Q: What is the target?

A: A bacterial protein containing a DUF5615 domain. The binder is an antibody Fv.

Q: Here is the target sequence: MKFLADMPISPKTVMHLRSLGHDVYRISEKGLYRAKDHDIVEIAVIENRVILTMDLDFAAIIAISHMAIPSTVIFRVMDESYENINALLENILPRVGNDLLNGAIVIIEDDRFRIRKLPI

And the starting binder: VH: QVQLVQSGAEVKETGESLNISCKVSGNDFAKHWISWVRQMPGNGLEWMGRILAVINYTNYRPSFQGHVTISADKSTSTAYLQWRSLKASDTAMYYCAREETLPVSGNRTIETIAIWGQGTMVTVSS VL: EIVMTQSPLTLPVTPGAPASISCRSSQSLLSDVGDTYLDWYLQKPGQSPQLLIYLVSYRASGVPDRFSGSGSGTDFTLKISRVEAEDVGVYYCMQDLELPDFGQGTRLEIK

Predicted structure:
């Protein structure tokens, strides 16, 4: 699966996803570190990537524009360490993979995850 | 097949403005970085800056910031390099180049400069 | 800005002999995600540059397998196992970890 990681996502999460066979880059790798959230959404659409972020603003942008893509995974957890984020991804990605391929926002919280199918 | 076709050679005087163009064939213009690269006579390559047209996002080498403007027109699939006031030291060959999506191990891709225009020679006399 | 230093600047080679070009960067080109952003280009006489090698060791499409790239950190090498007449030109390394920087170039000549 193809991902685009926002700056709050650890480089070690990017490396972990790559070790599992995913095509992942962090925004800084493309010189996009000054890009606005709506620019990142447009890049993700063009490149057919799922956004990984901790910022709910991505969900707002996508919802307001009634977009069917990009899919977005948003972490809303107490422990933001890469070890915890990596464990959550390993558990949850197999369960939501088809939803992410078809257009969804997945919000991962400490004790649950929620799926909102796009467009909203 | 992607091709980058640049505007013709220019002979200008110091202080004049100039806008040179790079027209990209195919459907993918807006989603690929277009770089501009300078080659002064008898010298190597110097990366100047790039644009991602889909979001009108530019990066400049600091030494070129404020000296040139990079822009794009998505409707014509054309990137531009512009000077407001040419200097004699601007005499050089100018290339546009596009990034291409290339395979790497692990079922992923990376983008790097791969497709080059033919060059535009700019001669600036004092 | 990352300074890219090539050696030698001129490399005369007998046809069929091997060639080796060195590129050194002023800082490591290893990203925090484990990729090393080092590419190689060839500019043949009177032509635009062309991509040979990307990410240290991946050959671009159509590039003969007599070309190979290696290295890590700050030290990189392009090798040509058997130089042919068509290999004449200027070879550039380029870093893409930050905004791109080219090396000064190595002119390969047939002697």
């Amino acid at each position: 699966m193809k991902f685009l990681a926002d700056m709050p996502i650890s480089p070690k999460t990017v490396m972990h996803l790559r070790s599992l066979g995913h095509d992942v880059y962090r925004i800084s790798e493309k010189g996009l570190y000054r890009a606005k959230d709506h620019d990142i959404v447009e890049i993700a659409v063009i490149e057919n990537r799922v956004i990984l972020t901790m910022d709910l603003d991505f969900a707002a942008i996508i919802a307001i524009s009634h977009m069917a893509i990009p899919s977005t995974v948003i972490f809303r957890v107490m422990d933001e360490s890469y070890e915890n984020i990596n464990a959550l991804l390993e558990n949850i990605l197999p369960r939501v993979g088809n939803d992410l391929l078809n257009g969804a926002i997945v919000i991962i919280e400490d004790d649950r995850f929620r799926i909102r199918k796009l467009p909203i | 097949q992607v091709q980058l076709v640049q505007s013709g050679a220019e002979v200008k005087e110091t202080g004049e403005s100039l806008n040179i163009s790079c027209k990209v064939s195919g459907n993918d213009f807006a989603k690929h970085w277009i770089s501009w690269v300078r080659q002064m006579p008898g010298n190597g390559l110097e990366w100047m800056g790039r644009i991602l047209a889909v979001i009108n996002y530019t990066n400049y080498r600091p030494s070129f910031q404020g000296h040139v403007t990079i822009s794009a027109d998505k409707s014509t699939s054309t990137a531009y390099l512009q000077w407001r006031s040419l200097k004699a030291s601007d005499t050089a060959m100018y290339y546009c180049a596009r990034e291409e999506t290339l395979p790497v191990s692990g079922n992923r891709t990376i983008e790097t400069i791969a497709i080059w225009g033919q060059g535009t020679m700019v001669t600036v006399s004092s | 800005e990352i300074v890219m230093t090539q050696s030698p600047l001129t490399l005369p080679v007998t046809p069929g002999a091997p060639a080796s070009i060195s590129c050194r960067s002023s800082q490591s080109l290893l990203s925090d995600v484990g990729d090393t952003y080092l590419d190689w280009y060839l500019q043949k006489p009177g032509q635009s540059p062309q991509l040979l090698i990307y990410l240290v060791s991946y050959r671009a499409s159509g590039v003969p397998d007599r070309f190979s790239g290696s290295g890590s950190g700050t030290d990189f090498t392009l090798k040509i196992s058997r130089v042919e007449a068509e290999d004449v030109g200027v070879y550039y390394c380029m870093q893409d970890l930050e905004l791109p920087d080219f090396g000064q170039g190595t002119r390969l000549e047939i002697k």

Where is the site?

A: It spans helical residues such as Arg18, Lys30, Ile43 and Ile46, strand residues Asp23 and Arg26, and the loop from Gly31 to Ala35. H: and L: mark the antibody's heavy and light chains, each numbered sequentially; unprefixed residues are the target's. All structures and outcomes here are computed predictions and may not match real binding.

Q: Good or bad for predicted binding: H:T101S?

A: Good, and it becomes the baseline. Neither side chain has a steady target contact at this CDR-H3 position, so the effect is probably indirect. Elsewhere, H:Trp33 gains a hydrogen bond to the Lys30 backbone, while L:Val33 loses one to Arg18.

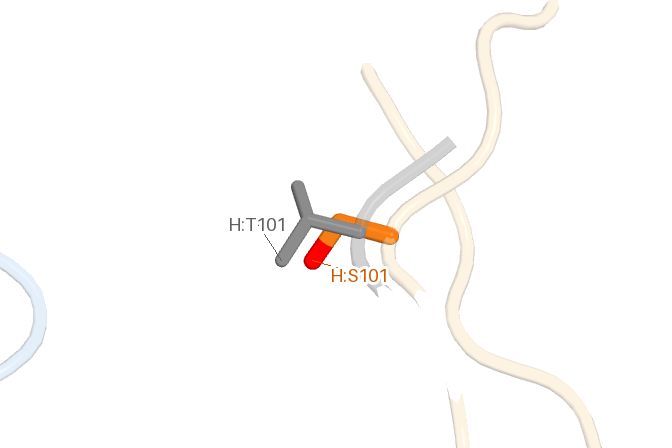
H:T101S, with no target residue near enough to draw; close-ups show old side chains in gray, new ones in orange and target residues in blue. These views use one predicted model apiece and draw its polar contacts as dashes; the description keeps to bonds found in a majority of the models.

Q: Tell me whether the H:R108I, L:L99E variant gains or loses affinity.

A: It loses much of its predicted affinity. H:Arg108 in CDR-H3 lies against Asp23 and the like-charged Arg18, while L:Leu99 has no stable contact. The variant cannot be placed reliably, leaving the cause uncertain.

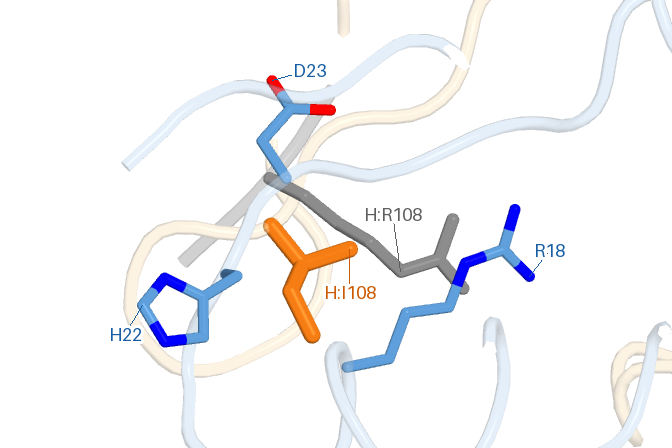
H:R108I beside Arg18, His22 and Asp23.

Q: Is the L:D32Y, L:L97E variant expected to bind worse?

A: Yes, worse. In CDR-L1, tyrosine keeps L:Asp32's contact with Pro11 but cannot replace its salt bridge to Arg26, a plausible cost. Position L:97 also loses its faint contact with the target's Tyr33.

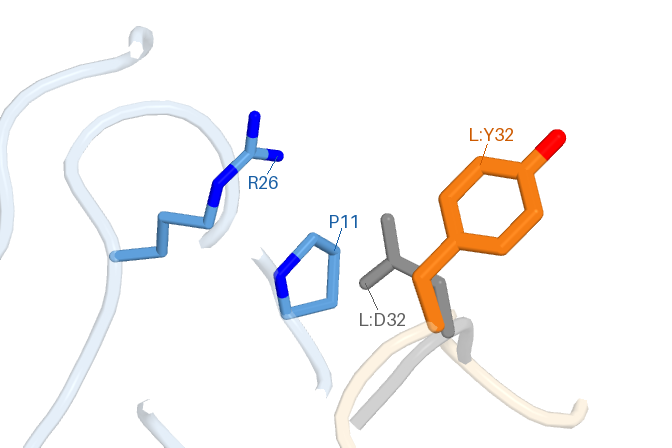
L:D32Y beside Pro11 and Arg26.

Q: Good or bad for binding: H:L52E?

A: Very bad, the prediction says. H:Leu52 in CDR-H2 rests against Leu32, and with glutamate no dependable binding pose emerges. A charge probably suits this hydrophobic spot poorly.

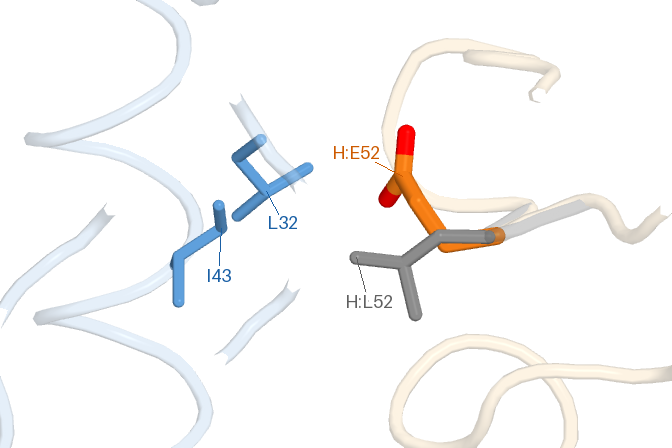
H:L52E laid onto the baseline pose, with Leu32 and Ile43.

Q: Does the H:T58I, H:R108I variant gain or lose affinity?

A: It is predicted to lose a great deal. H:Ile108 still meets Arg18 but leaves Asp23, H:Ile58 no longer brushes Arg34, and H:Tyr57 loses its hydrogen bond to the Arg34 backbone. Both variants with H:R108I fare badly, suggesting that arginine's attraction to Asp23 matters, though neither isolates it.

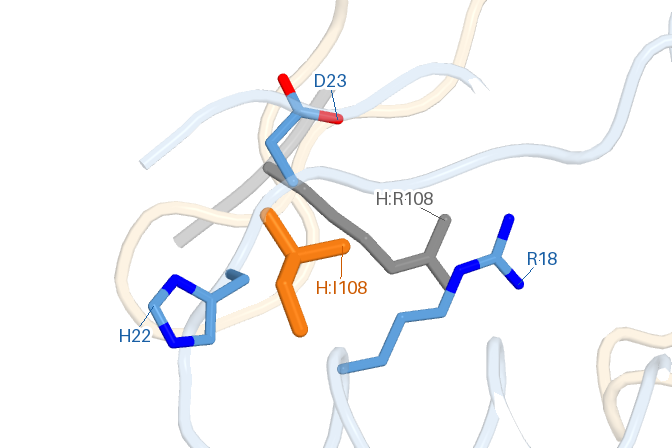
H:R108I with Arg18, His22 and Asp23.

Q: Will the H:R50D, H:T109Y variant bind worse?

A: Yes, far worse in the prediction. H:Arg50 grazes Lys30 and Gly31, and aspartate loses those contacts. Position H:109 only skims Asp23 with either residue. Such small changes do not explain the drop.

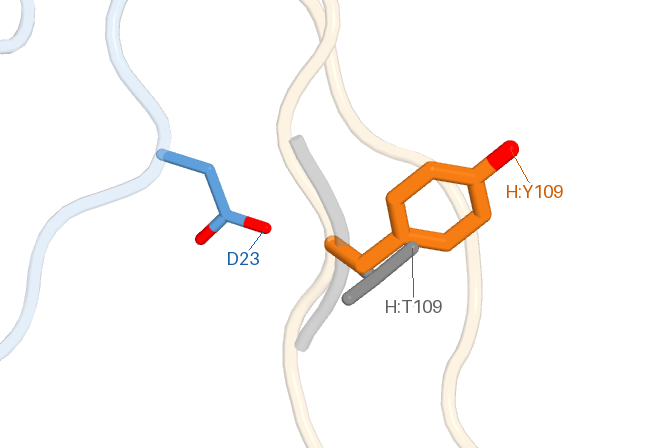
H:T109Y beside Asp23.

Q: Good or bad for predicted binding: H:W33Y with H:E111D?

A: Good, and both join the baseline. In CDR-H1, tyrosine keeps the hydrogen bond to the Lys30 backbone and leans on Lys30 instead of Leu32. The shorter H:Asp111 retains the Lys30 salt bridge. H:Tyr57 gains contacts with Gly31 and Ala35, including a backbone hydrogen bond to Gly31, so the smaller side chains may let the target loop settle closer.

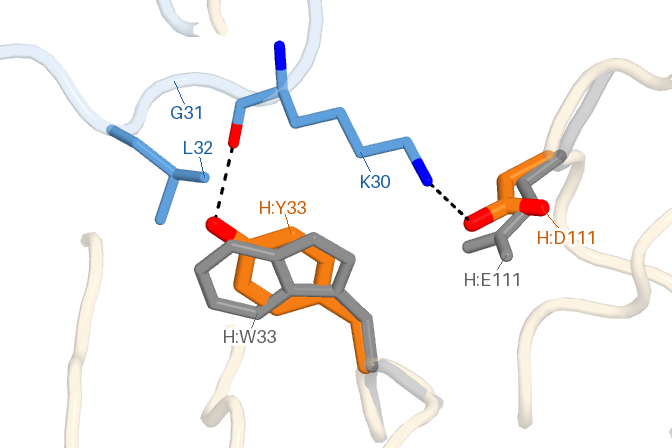
H:W33Y and H:E111D around Lys30, Gly31 and Leu32.

Q: Tell me whether the H:Y33D, H:G106L variant gains or loses affinity.

A: Predicted affinity falls sharply. Aspartate loses both the hydrogen bond and the packing at Lys30, probably being too short despite its complementary charge. Leucine also gives up H:Gly106's slight contact with Gly21 and His22.

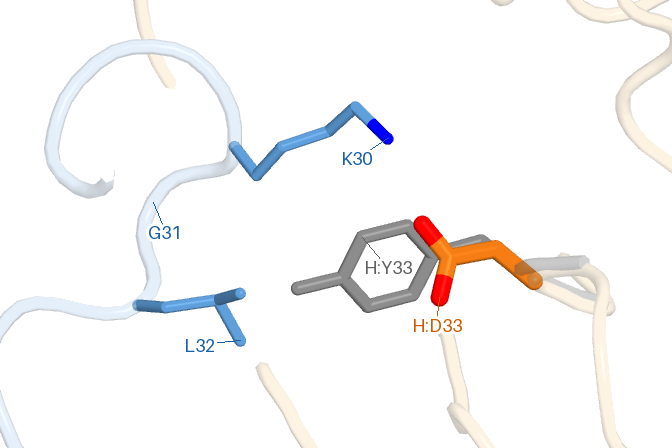
H:Y33D with Lys30, Gly31 and Leu32.

Q: Is the H:V54L variant expected to bind worse?

A: No, about equally, so valine stays. Leucine adds Ile43 to this CDR-H2 position's contacts with Glu42 and Ile46, but H:Ile55 loses Ile43. The packing seems merely redistributed.

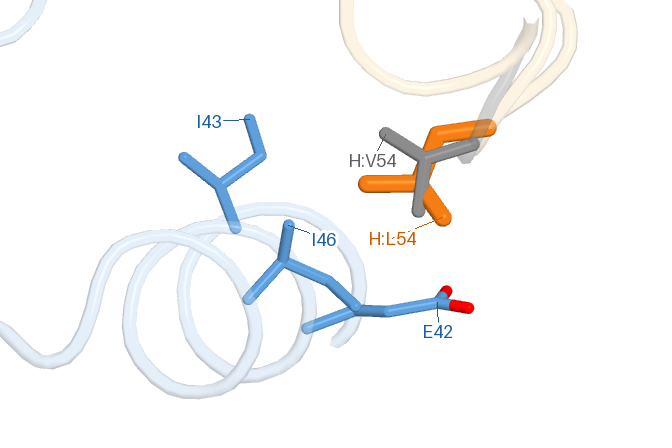
H:V54L against Glu42, Ile43 and Ile46.

Q: Good or bad for binding: H:L52P with H:I55L?

A: Bad, as modelled. Proline loses the light contact with Leu32 and Ile43. H:Ile55 covers Asp39, Glu42 and Ile43, whereas leucine reaches only Glu42. New polar contacts with Lys30 from H:Arg50 and H:Glu99 apparently cannot compensate, and H:Tyr33 and H:Tyr57 each lose a hydrogen bond.

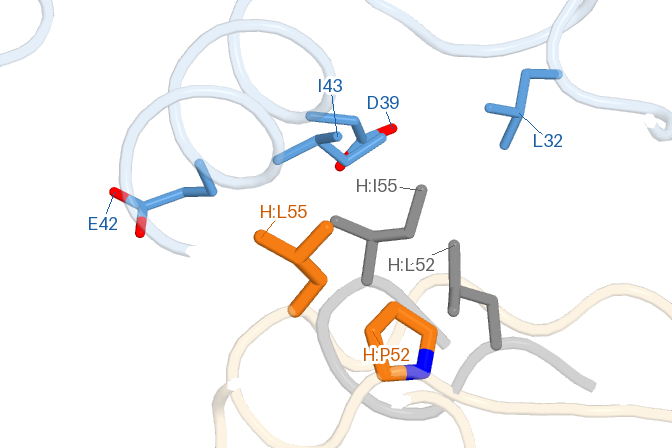
H:I55L and H:L52P with Leu32, Asp39, Glu42 and Ile43.

Q: Does the H:Y57G, L:G34L variant gain or lose affinity?

A: It loses heavily in the prediction. H:Tyr57 lies along the target loop, hydrogen bonding to the backbone of Gly31, Tyr33 and Arg34. Glycine keeps none of this, likely outweighing L:Leu34's closer contact with Met15.

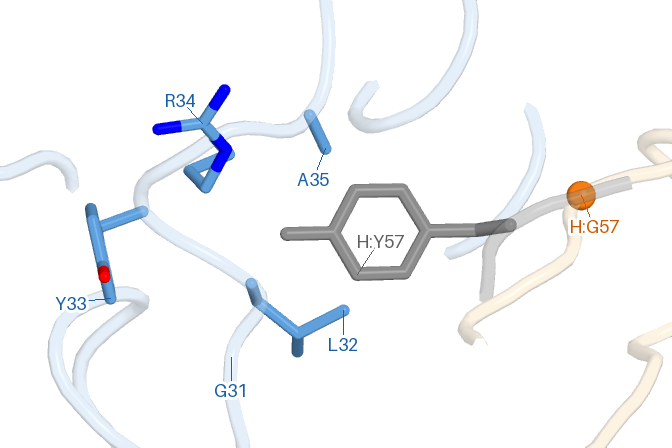
H:Y57G beside the loop from Gly31 to Ala35.

Q: Is the H:I55Y variant going to bind worse?

A: Yes, it is predicted to be far worse. Isoleucine fits against Asp39, Glu42 and Ile43, while the tyrosine variant has no trustworthy pose. The ring may be too bulky for this helix face.

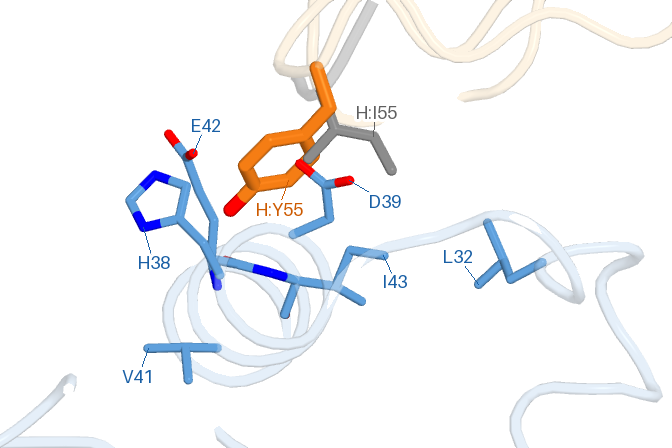
H:I55Y laid onto the baseline pose, near Asp39, Glu42 and Ile43.

Q: Good or bad for predicted binding: H:Y33N with H:D111N?

A: Bad. Both mutations loosen the hold on Lys30. H:Asn33 loses tyrosine's packing and hydrogen bond, and neutral H:Asn111 leaves a glancing contact in place of the salt bridge. Either could be responsible.

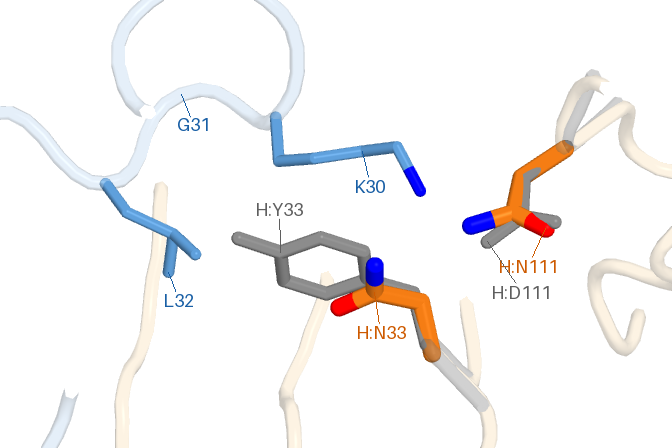
H:Y33N and H:D111N with Lys30, Gly31 and Leu32.

Q: Tell me whether the H:A30L, H:I34V variant gains or loses affinity.

A: It gains predicted affinity and becomes the baseline. In CDR-H1, leucine reaches Ile46, which alanine does not. Position H:34 has no steady contact either way. The added hydrophobic packing is the likelier cause, though the mutations come together.

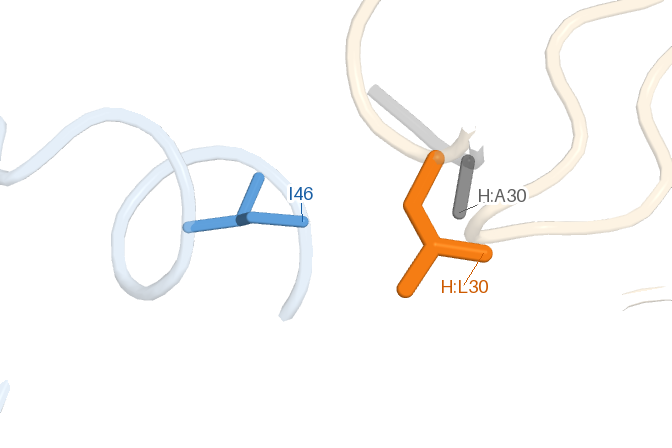
H:A30L beside Ile46.

Q: Is the H:H32Y, H:V54L variant expected to bind worse?

A: No, about equally, and the baseline stands. Position H:32 stays clear of the target. H:Leu54 adds Glu42 and Ile43 to its contacts, but H:Leu30 loses Ile46, so this again looks like a trade.

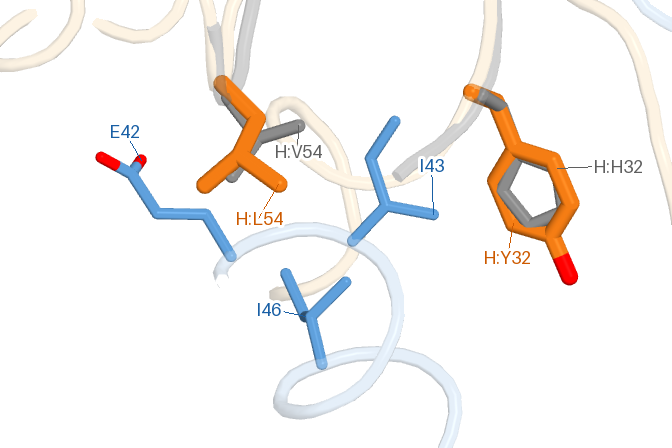
H:V54L and H:H32Y with Glu42, Ile43 and Ile46.

Q: Good or bad for binding: H:Y57Q with H:G106H?

A: Very bad, by prediction. Glutamine keeps only the hydrogen bond to Gly31 and loses the ring's packing along the loop, suggesting that polarity alone is insufficient. Histidine also loses H:Gly106's faint contacts, so it may share the cost.

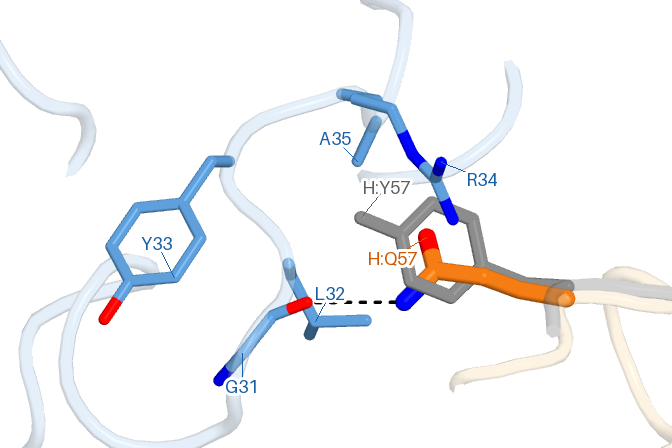
H:Y57Q beside the loop from Gly31 to Ala35.

Q: Does the H:Y33W, H:T58I variant gain or lose affinity?

A: It loses predicted affinity. Tryptophan keeps the Lys30 hydrogen bond but shifts its packing to Leu32, and H:Tyr57 loses Gly31, reversing earlier gains. Position H:58 also loses its backbone hydrogen bond to Arg34, so tryptophan may not be the only cause.

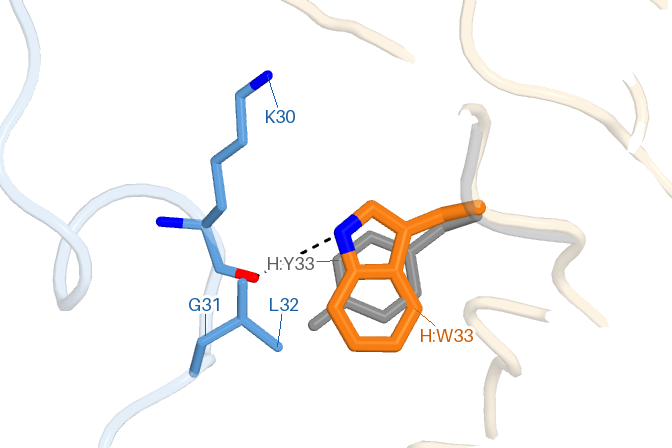
H:Y33W with Lys30, Gly31 and Leu32.

Q: Which design is best overall?

A: The one carrying H:A30L, H:W33Y, H:I34V, H:T101S and H:E111D. It is predicted to bind far better than the start, with a confidently modelled interface.

Its sequence: VH: QVQLVQSGAEVKETGESLNISCKVSGNDFLKHYVSWVRQMPGNGLEWMGRILAVINYTNYRPSFQGHVTISADKSTSTAYLQWRSLKASDTAMYYCAREESLPVSGNRTIDTIAIWGQGTMVTVSS VL: EIVMTQSPLTLPVTPGAPASISCRSSQSLLSDVGDTYLDWYLQKPGQSPQLLIYLVSYRASGVPDRFSGSGSGTDFTLKISRVEAEDVGVYYCMQDLELPDFGQGTRLEIK

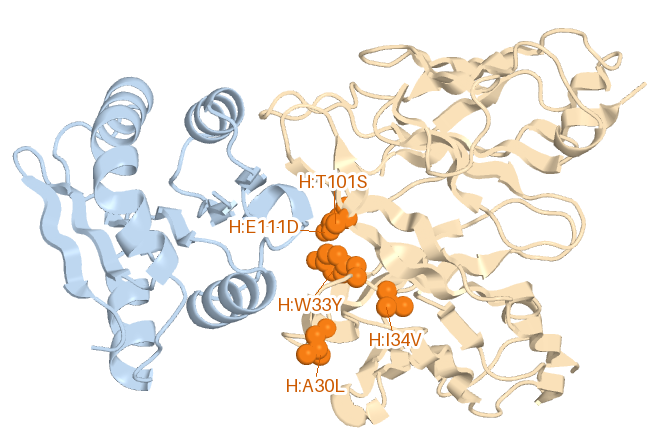
The final complex, with the target pale blue, the binder pale orange and mutated side chains as orange spheres.

Q: What does this target want from a binder?

A: The predictions favor tyrosine at H:57 along the Gly31 to Ala35 loop, and tyrosine at H:33 with aspartate at H:111 around Lys30. Near Ile43 and Ile46 they favor aliphatic side chains: leucine at H:30 and H:52, isoleucine at H:55, and valine or leucine at H:54. The best design also keeps H:Arg108 by Asp23, and salt bridges from L:Asp32 to Arg26 and L:Asp35 to Arg18, the latter untested.

The clearest things to avoid are glutamate at H:52 and tyrosine at H:55. Paired mutations also argue against removing the rings at H:33 and H:57, enlarging H:Gly106, or losing the charges at H:108, H:111 and L:32.